# An antibody Fv against a HicA family toxin

A lysine projects from a helix of the target, its positive charge next door to a hydrophobic valine. It marks the site approached here on a type II toxin-antitoxin system HicA family toxin from Alphaproteobacteria. All structures and binding outcomes below are computed predictions, not measurements.

Target sequence: MTQIEKLYARLVKNRAAMRFADFERILKSFGFTLDRINGSHHIYKHPTVPRRLSIQPRGGQAKPYQIDQFLDMVEEFGLEMKK

Starting antibody Fv: VH: EVQLVESGGGLVQPGGSLRLSCAASGFTSNINLMNWVRQAPGKGLEWVGEILILGSFSTTHYAESVKGRFTISRDDSKNSLYLQMNSLKTEDTAVYYCARFSLYPGRTRIRGNYPDPWGQGTTVTVSS VL: DIVMTQTPLSLSVTPGQPASISCKSSQSVLNSEGFTPLNWVLQKPGQSPQRLIYEGSNRASGVPDRFSGSGSGTDFTLKISRVEAEDVGVYYCMQTLGNTTFGQGTKLEIK

The two are predicted to dock like this:
């Protein structure tokens, strides 16, 4: 398993504290691209998802609800890691 | 509707091998926590192992009693899961179920309301 | 692994009367996000198991409202307000916080 695959498995299975930067790496591995930054909010887009994903750190960590929003998009739109 | 159907059970001698199959249908998510659970005659439910399906890759975990002898795998082209059982012991005699368990009922509609189906089971008998 | 301990292991109940089953875990069944992956499963005679209760207290689709789950942390209870003949079987609590573990089962019979 690659490092990014290990990070994603940990994100899904354990929901342990995830560094915000690691969460961004996971988003990018799924084909999300940074659309814009507004204050502390990093706003991501994906070609097959008709809505934006807005994320922001909490003490350097990814917020649990924003992780859930991403995982919902993965299930809803059948998203996969880019090869 | 999500359905799971086990097959491949039978009679096998101690030290032998057997492969069980679980045919899955009706899944709408590419994230699935799939499990094998067994029940020895007259006994309670015992977890055997899991495969966490994360789209194109997966991770597995096993009960200590089967670790090193059993392997869970998948075949996406057939929407199937397998339990490869090697070095079988009489203690492995059981009905084997596959089941999908929820990861987190949740914060969101999609994850919180997903059904947790069990198959009907397939019987494995290990005896000389 | 989290040990799940059920009491009683056997119940004999007159139809129409209530039943209560206790499940205690060796450590808290609460994930880092505040969810409690504690389920109750019924195995009717000759059938595969089926989920009754998820997240400690939510009834699965099609489960009658006479079934209720409660509790938190390490102590959980399944109640049946009025037992019917179709409720016969073995009830298991199970947790999926770590490696899945089941209670020993509680066999419910009709007097």
């Amino acid at each position: 398993m690659t490092q990014i695959e290990k990070l994603y498995a940990r994100l899904v299975k354990n929901r342990a504290a995830m560094r915000f930067a690691d969460f961004e790496r996971i988003l990018k591995s799924f084909g999300f691209t940074l659309d814009r930054i507004n204050g502390s909010h990093h706003i991501y887009k994906h070609p097959t998802v008709p809505r934006r994903l807005s994320i922001q750190p909490r003490g350097g960590q990814a917020k649990p609800y924003q992780i859930d929003q991403f995982l919902d998009m993965v299930e809803e739109f059948g998203l996969e890691m880019k090869k | 509707e999500v359905q799971l159907v086990e097959s491949g059970g039978g009679l096998v001698q101690p030290g032998g091998s057997l492969r069980l199959s679980c045919a899955a249908s009706g899944f709408t998510s590419n994230i699935n926590l799939m499990n094998w659970v067994r029940q020895a005659p007259g006994k309670g439910l015992e977890w055997v192992g899991e495969i966490l399906i994360l789209g194109s890759f997966s991770t597995t975990h096993y009960a200590e009693s089967v670790k090193g002898r059993f392997t869970i795998s998948r075949d996406d082209s057939k929407n199937s899961l397998y339990l490869q059982m090697n070095s079988l012991k009489t203690e492995d005699t059981a009905v084997y179920y596959c089941a999908r368990f929820s990861l987190y009922p949740g914060r969101t509609r999609i994850r919180g309301n997903y059904p947790d189906p069990w198959g009907q089971g397939t019987t494995v008998t290990v005896s000389s | 692994d989290i040990v799940m301990t059920q009491t009683p292991l056997s119940l004999s109940v007159t139809p129409g009367q209530p039943a209560s089953i206790s499940c205690k875990s060796s450590q808290s069944v609460l994930n880092s996000e505040g969810f409690t992956p504690l389920n109750w499963v019924l195995q009717k005679p000759g059938q595969s198991p089926q989920r009754l209760i998820y997240e400690g207290s939510n009834r699965a689709s099609g489960v009658p409202d006479r079934f209720s789950g409660s509790g938190s942390g390490t102590d959980f209870t399944l109640k049946i307000s009025r037992v019917e003949a179709e409720d016969v079987g073995v009830y298991y609590c199970m947790q999926t916080l770590g490696n899945t573990t089941f209670g020993q089962g509680t066999k419910l019979e009709i007097k």

Numbering runs sequentially along each chain. Antibody residues are marked heavy-chain or light-chain, and each design is compared with the baseline, the best design so far.

## The heavy-chain CDR-H3 loop

Q: Does the heavy-chain Y104F design hold on to the target more tightly?

A: Seemingly yes, by prediction, and it becomes the baseline. Heavy-chain Tyr104 only brushes the target from Val12 to Arg15, whereas phenylalanine settles against target Val12, Arg15 and Leu71. Heavy-chain Leu103 also gains contact with target Lys13, and light-chain Phe35 with target Arg15. A hydroxyl is costly to bury without a partner, so removing it probably lets the ring sit closer to the hydrophobic side chains.

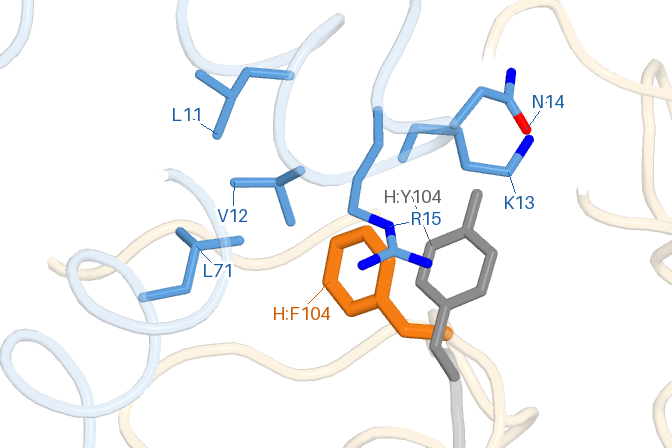
Heavy-chain Y104F near target Val12, Arg15 and Leu71, with the old side chain gray, the new one orange and target residues blue. The close-ups each come from a single predicted structure, whose polar contacts are dashed; some don't hold up in repeat predictions, and the text doesn't count them.

Q: Does heavy-chain I110L bind more tightly or more loosely than the baseline?

A: Neither; it is predicted to bind about as well, and is not kept. Heavy-chain Ile110 rests against target Glu75, while leucine finds no lasting contact. That packing appears to contribute little.

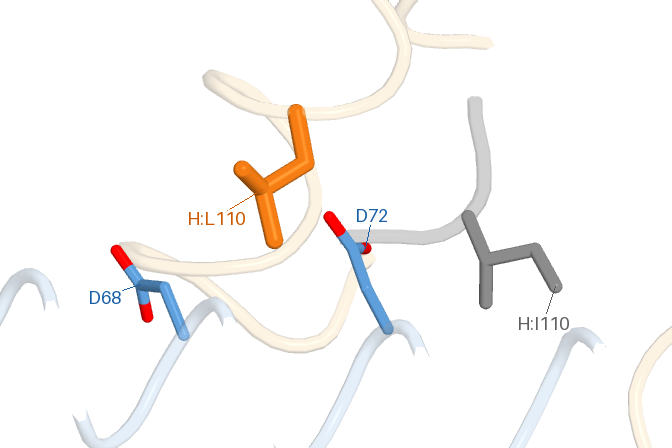
Heavy-chain I110L near target Asp68 and Asp72, with the old binder laid onto the new pose.

Q: What is the binding consequence of heavy-chain L103I?

A: Essentially unaltered binding is predicted, so leucine stays. Heavy-chain Leu103 lies against target Val12 and Lys13, but isoleucine only grazes Val12, and heavy-chain Phe104 loses target Arg15. Meanwhile heavy-chain Arg107 gains a salt bridge to target Asp72, which may offset the lost packing.

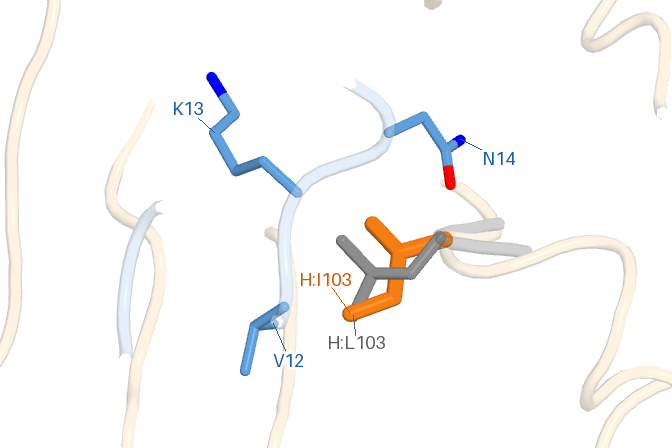
Heavy-chain L103I beside target Val12, Lys13 and Asn14.

## The heavy-chain CDR-H1 and CDR-H2 loops

Q: What is the verdict on heavy-chain S58M: a help, a hindrance, or neither?

A: A hindrance to predicted binding, and it is set aside. Serine and methionine alike make only glancing contact with target Met1, so the longer side chain adds no packing. Elsewhere, heavy-chain Ile31 loses target Glu75. The contacts at the mutated position do not explain the decline.

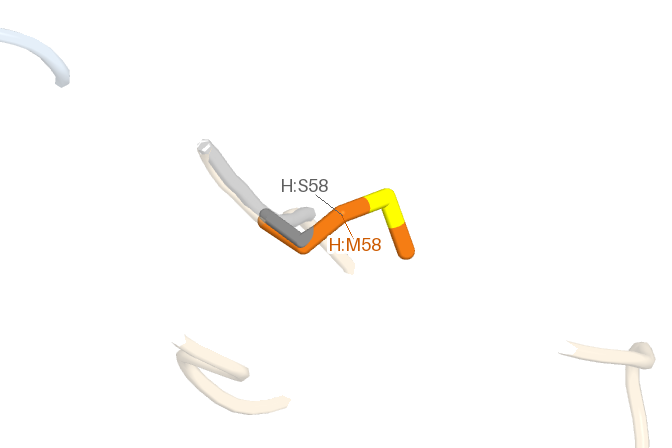
Heavy-chain S58M, with no target residue close enough to be drawn.

Q: Should I expect heavy-chain N30W to leave binding intact, or change it?

A: Expect a change for the worse, so asparagine stays. Heavy-chain Asn30 forms a hydrogen bond to the backbone of target Leu79. Tryptophan gives that up and leans on target Glu75, while heavy-chain Ser29 loses Glu75 and heavy-chain Ile31 loses target Val74. The bulky ring seems to displace its neighbours where a small amide fits the exposed backbone.

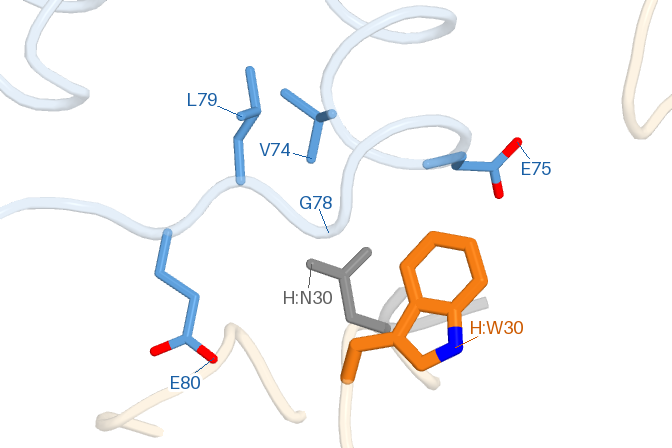
Heavy-chain N30W among target Val74, Glu75, Gly78, Leu79 and Glu80.

Q: Could heavy-chain F57Y weaken the interaction with the target?

A: Yes, it is predicted to, and the baseline stands. Heavy-chain Phe57 sits against target Met1, Glu5, Tyr8 and Met81, and tyrosine keeps all but Met1. Heavy-chain Ser56 gains a hydrogen bond to target Glu80 and heavy-chain Phe104 reaches target Lys13, but these do not compensate. The added hydroxyl may be poorly suited to a patch lined with methionine and aromatic side chains.

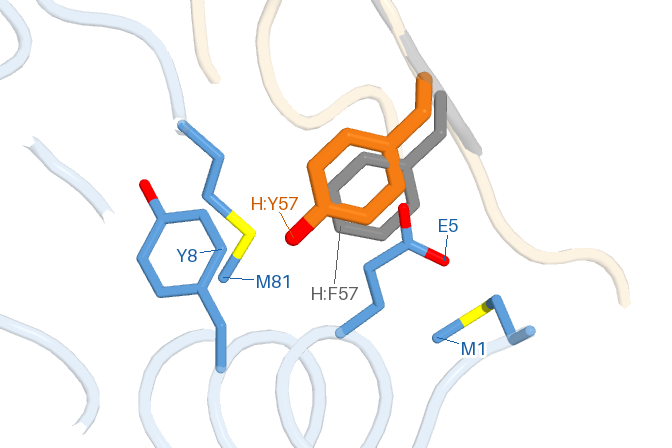
Heavy-chain F57Y among target Met1, Glu5, Tyr8 and Met81.

Q: Does the heavy-chain E50T design hold on to the target more tightly?

A: Seemingly not; its predicted grip loosens greatly, and glutamate stays. Heavy-chain Glu50 forms a salt bridge with target Lys13, the lysine that marks the site. Threonine, shorter and uncharged, has no stable contact with the target. The pose shifts, heavy-chain Leu103 loses Lys13, and heavy-chain Ile31 parts from target Val74 and Glu75. Such widespread losses suggest that the charge pair positions the whole antibody.

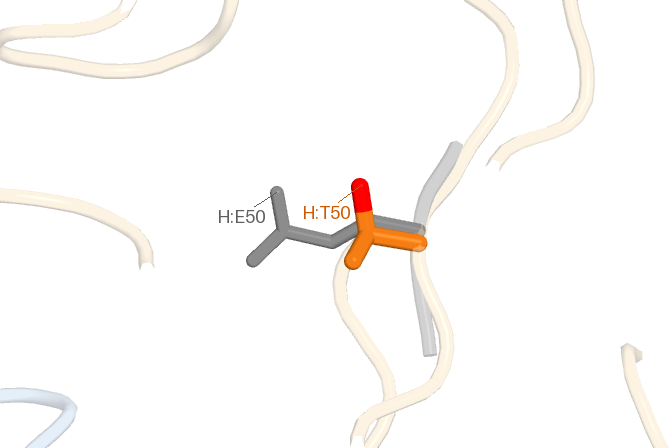
Heavy-chain E50T, with the old binder laid onto the new pose and no target residue close enough to be drawn.

## The light-chain CDR-L1 loop

Q: Does light-chain P37F bind more tightly or more loosely than the baseline?

A: More tightly, as modelled, and it joins heavy-chain Y104F in the baseline. Light-chain Pro37 makes no sustained contact, whereas phenylalanine reaches target Asn14. An aromatic face can lie against a flat amide, and the gain plausibly comes from covering surface that proline leaves open.

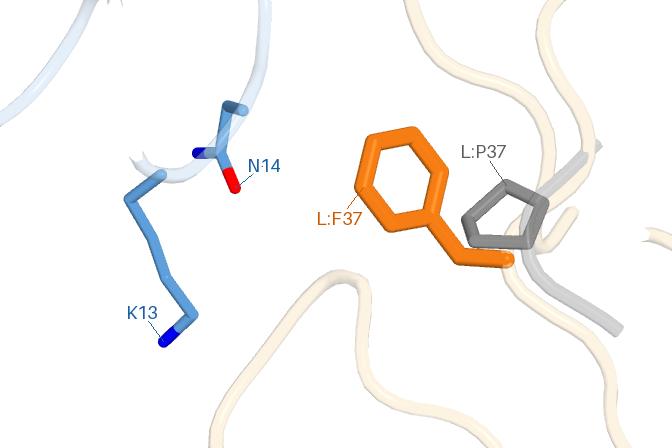
Light-chain P37F beside target Lys13 and Asn14.

## Along CDR-H2

Q: What is the binding consequence of heavy-chain S58L?

A: Reduced binding is predicted, and serine stays. Leucine, like serine, merely skims target Met1. Elsewhere, heavy-chain Arg107 comes close to target Arg15, a potentially repulsive pairing, though not one that appears with methionine. Since both larger hydrophobic residues fare worse, the loop may prefer a small polar one here for its own shape.

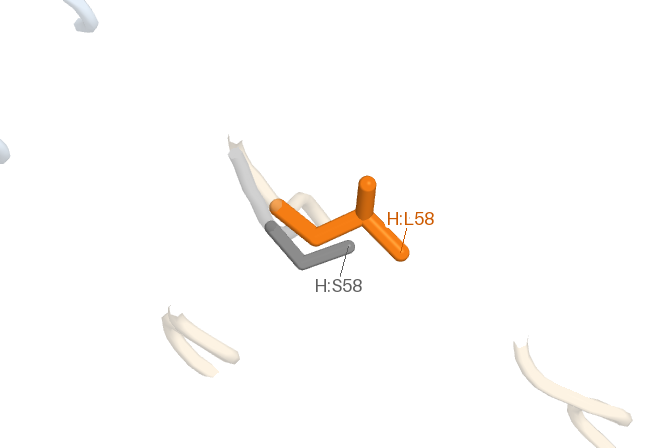
Heavy-chain S58L, with no target residue near enough to be shown.

Q: Is heavy-chain L52V a help, a hindrance, or neither?

A: A hindrance, the prediction says, and it is dropped. In this baseline, heavy-chain Leu52 presses on target Ala9 and Val12. Valine loses both and only grazes target Lys13. It is still hydrophobic, but apparently too short to reach this face of the helix.

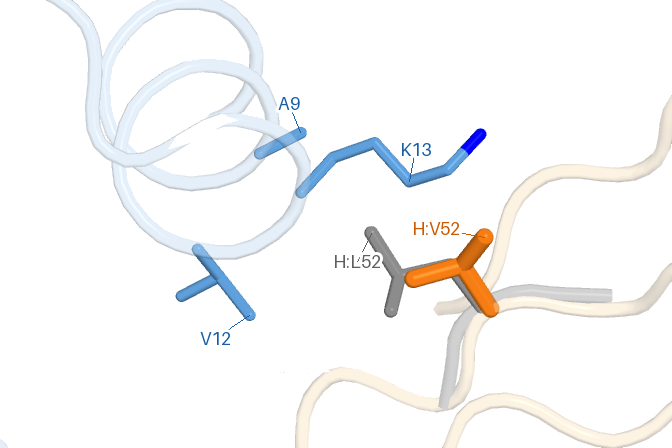
Heavy-chain L52V near target Ala9, Val12 and Lys13.

## The light-chain side of the interface

Q: Should I expect light-chain S32D to leave binding intact, or change it?

A: Expect it to stay about intact, leaving the baseline as it is. Light-chain Ser32 scarcely meets target Ala17, and aspartate makes fuller contact there. However, heavy-chain Phe104 loses target Val12, so the gain and loss may cancel.

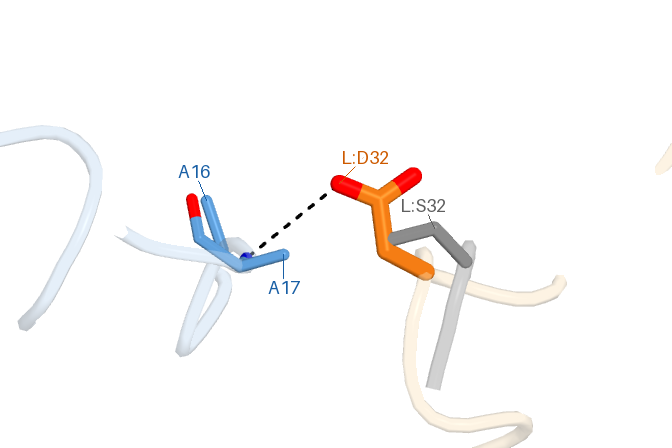
Light-chain S32D beside target Ala16 and Ala17.

Q: Could light-chain T96R weaken the interaction with the target?

A: Unlikely; computed binding stays similar, and the mutation is not carried forward. Light-chain Thr96 lightly touches target Lys13, while arginine forms hydrogen bonds to the Lys13 backbone and to target Asn14. These may only repay the cost of taking a flexible, charged side chain out of water and holding it still.

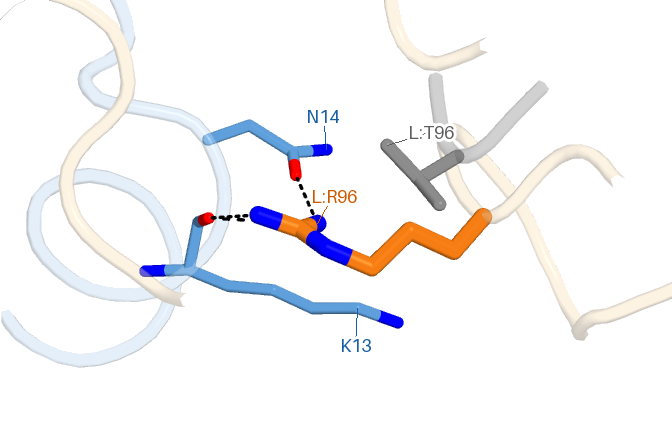
Light-chain T96R beside target Lys13 and Asn14.

Q: Does the light-chain S32F design hold on to the target more tightly?

A: Seemingly not; its modelled grip loosens, so serine stays. Where serine just brushes target Ala17, phenylalanine covers Ala16 and Ala17, and light-chain Glu33 gains target Pro64. Yet heavy-chain Phe104 loses target Val12 and Leu71, and heavy-chain Ile31 loses target Val74. With aspartate tolerated here, the likely problem is bulk, which adds local contact at the expense of hydrophobic packing elsewhere.

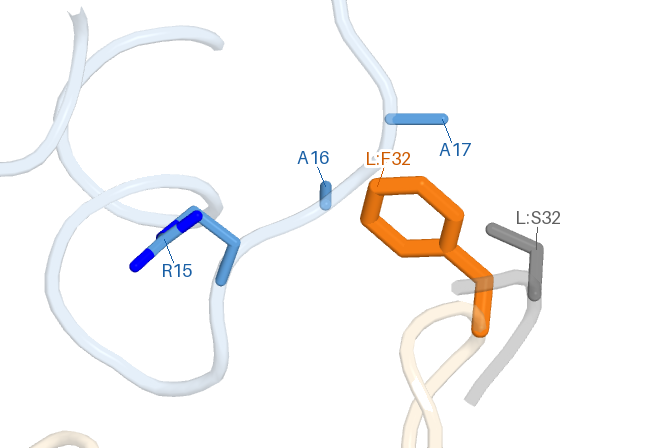
Light-chain S32F near target Arg15, Ala16 and Ala17.

## The tip of CDR-H2

Q: Does heavy-chain L54T bind more tightly or more loosely than the baseline?

A: More loosely, by prediction, and it is not kept. Heavy-chain Leu54 spans target Tyr8, Ala9 and Val12. Threonine retains only Tyr8, and heavy-chain Phe104 also loses Val12. A shorter, partly polar side chain probably cannot cover this hydrophobic stretch.

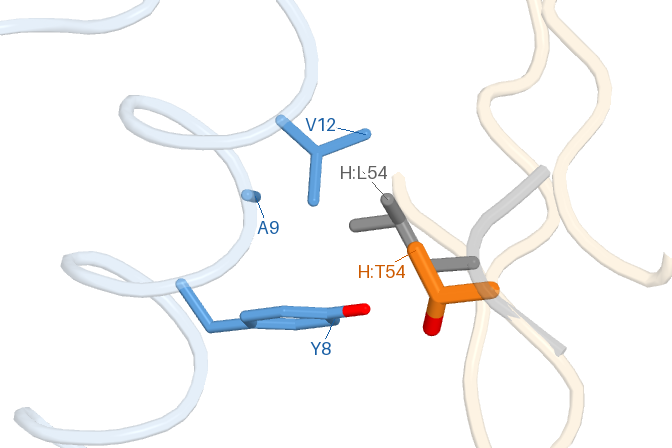
Heavy-chain L54T near target Tyr8, Ala9 and Val12.

Q: What is the binding consequence of heavy-chain S56N?

A: Enhanced binding is predicted, and this design becomes the baseline. Heavy-chain Ser56 uses its own backbone to hydrogen-bond to target Glu80. Asparagine instead lies against Glu80 and hydrogen-bonds to the backbone of target Met81. Its longer reach and amide group seem well matched to a loop with backbone groups available for pairing.

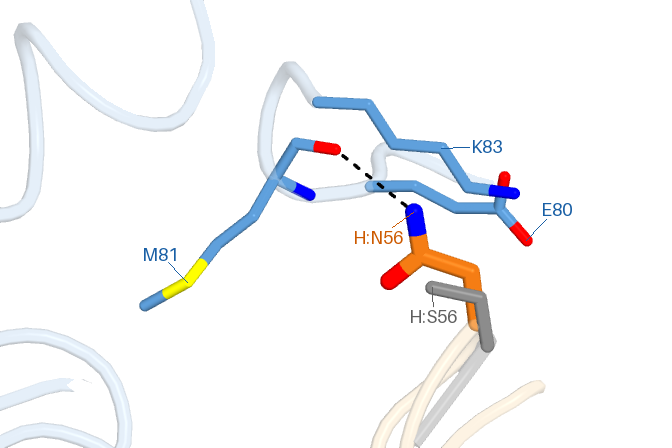
Heavy-chain S56N near target Glu80, Met81 and Lys83.

## The whole interface

The best design combines heavy-chain S56N+Y104F with light-chain P37F. It is predicted to bind far better than the starting design, and its interface is modelled with confidence.

Its sequence: VH: EVQLVESGGGLVQPGGSLRLSCAASGFTSNINLMNWVRQAPGKGLEWVGEILILGNFSTTHYAESVKGRFTISRDDSKNSLYLQMNSLKTEDTAVYYCARFSLFPGRTRIRGNYPDPWGQGTTVTVSS VL: DIVMTQTPLSLSVTPGQPASISCKSSQSVLNSEGFTFLNWVLQKPGQSPQRLIYEGSNRASGVPDRFSGSGSGTDFTLKISRVEAEDVGVYYCMQTLGNTTFGQGTKLEIK

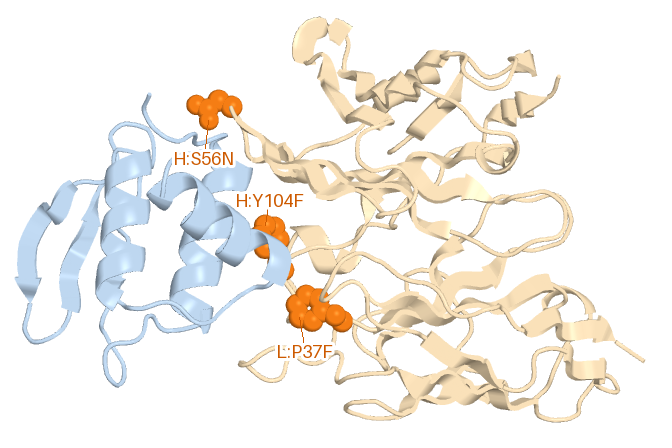
The final complex, with the target pale blue, the binder pale orange and the side chains that differ from the start as orange spheres.

The predictions favor, above all, an acidic partner for target Lys13, supplied by heavy-chain Glu50. Around it they favor hydrophobic side chains with enough reach: heavy-chain Leu52 and Leu54 on the target helix bearing Tyr8, Ala9 and Val12, heavy-chain Phe57 against target Tyr8 and Met81, and heavy-chain Phe104 against target Val12 and Leu71. Light-chain Phe37 extends the cover to target Asn14. Along the target loop holding Leu79 and Met81, they favor asparagines at heavy-chain positions 30 and 56 that hydrogen-bond to its backbone.

They disfavor removing the charge at heavy-chain 50, shortening the leucines at heavy-chain 52 and 54, and using tyrosine at heavy-chain 57 or 104. Large hydrophobic residues also fare poorly at heavy-chain 30 and 58 and light-chain 32. Heavy-chain 103 and 110 and light-chain 96 tolerate the mutations tried without benefiting. An added contact appears most useful when it leaves the Lys13 salt bridge and the surrounding hydrophobic packing in place.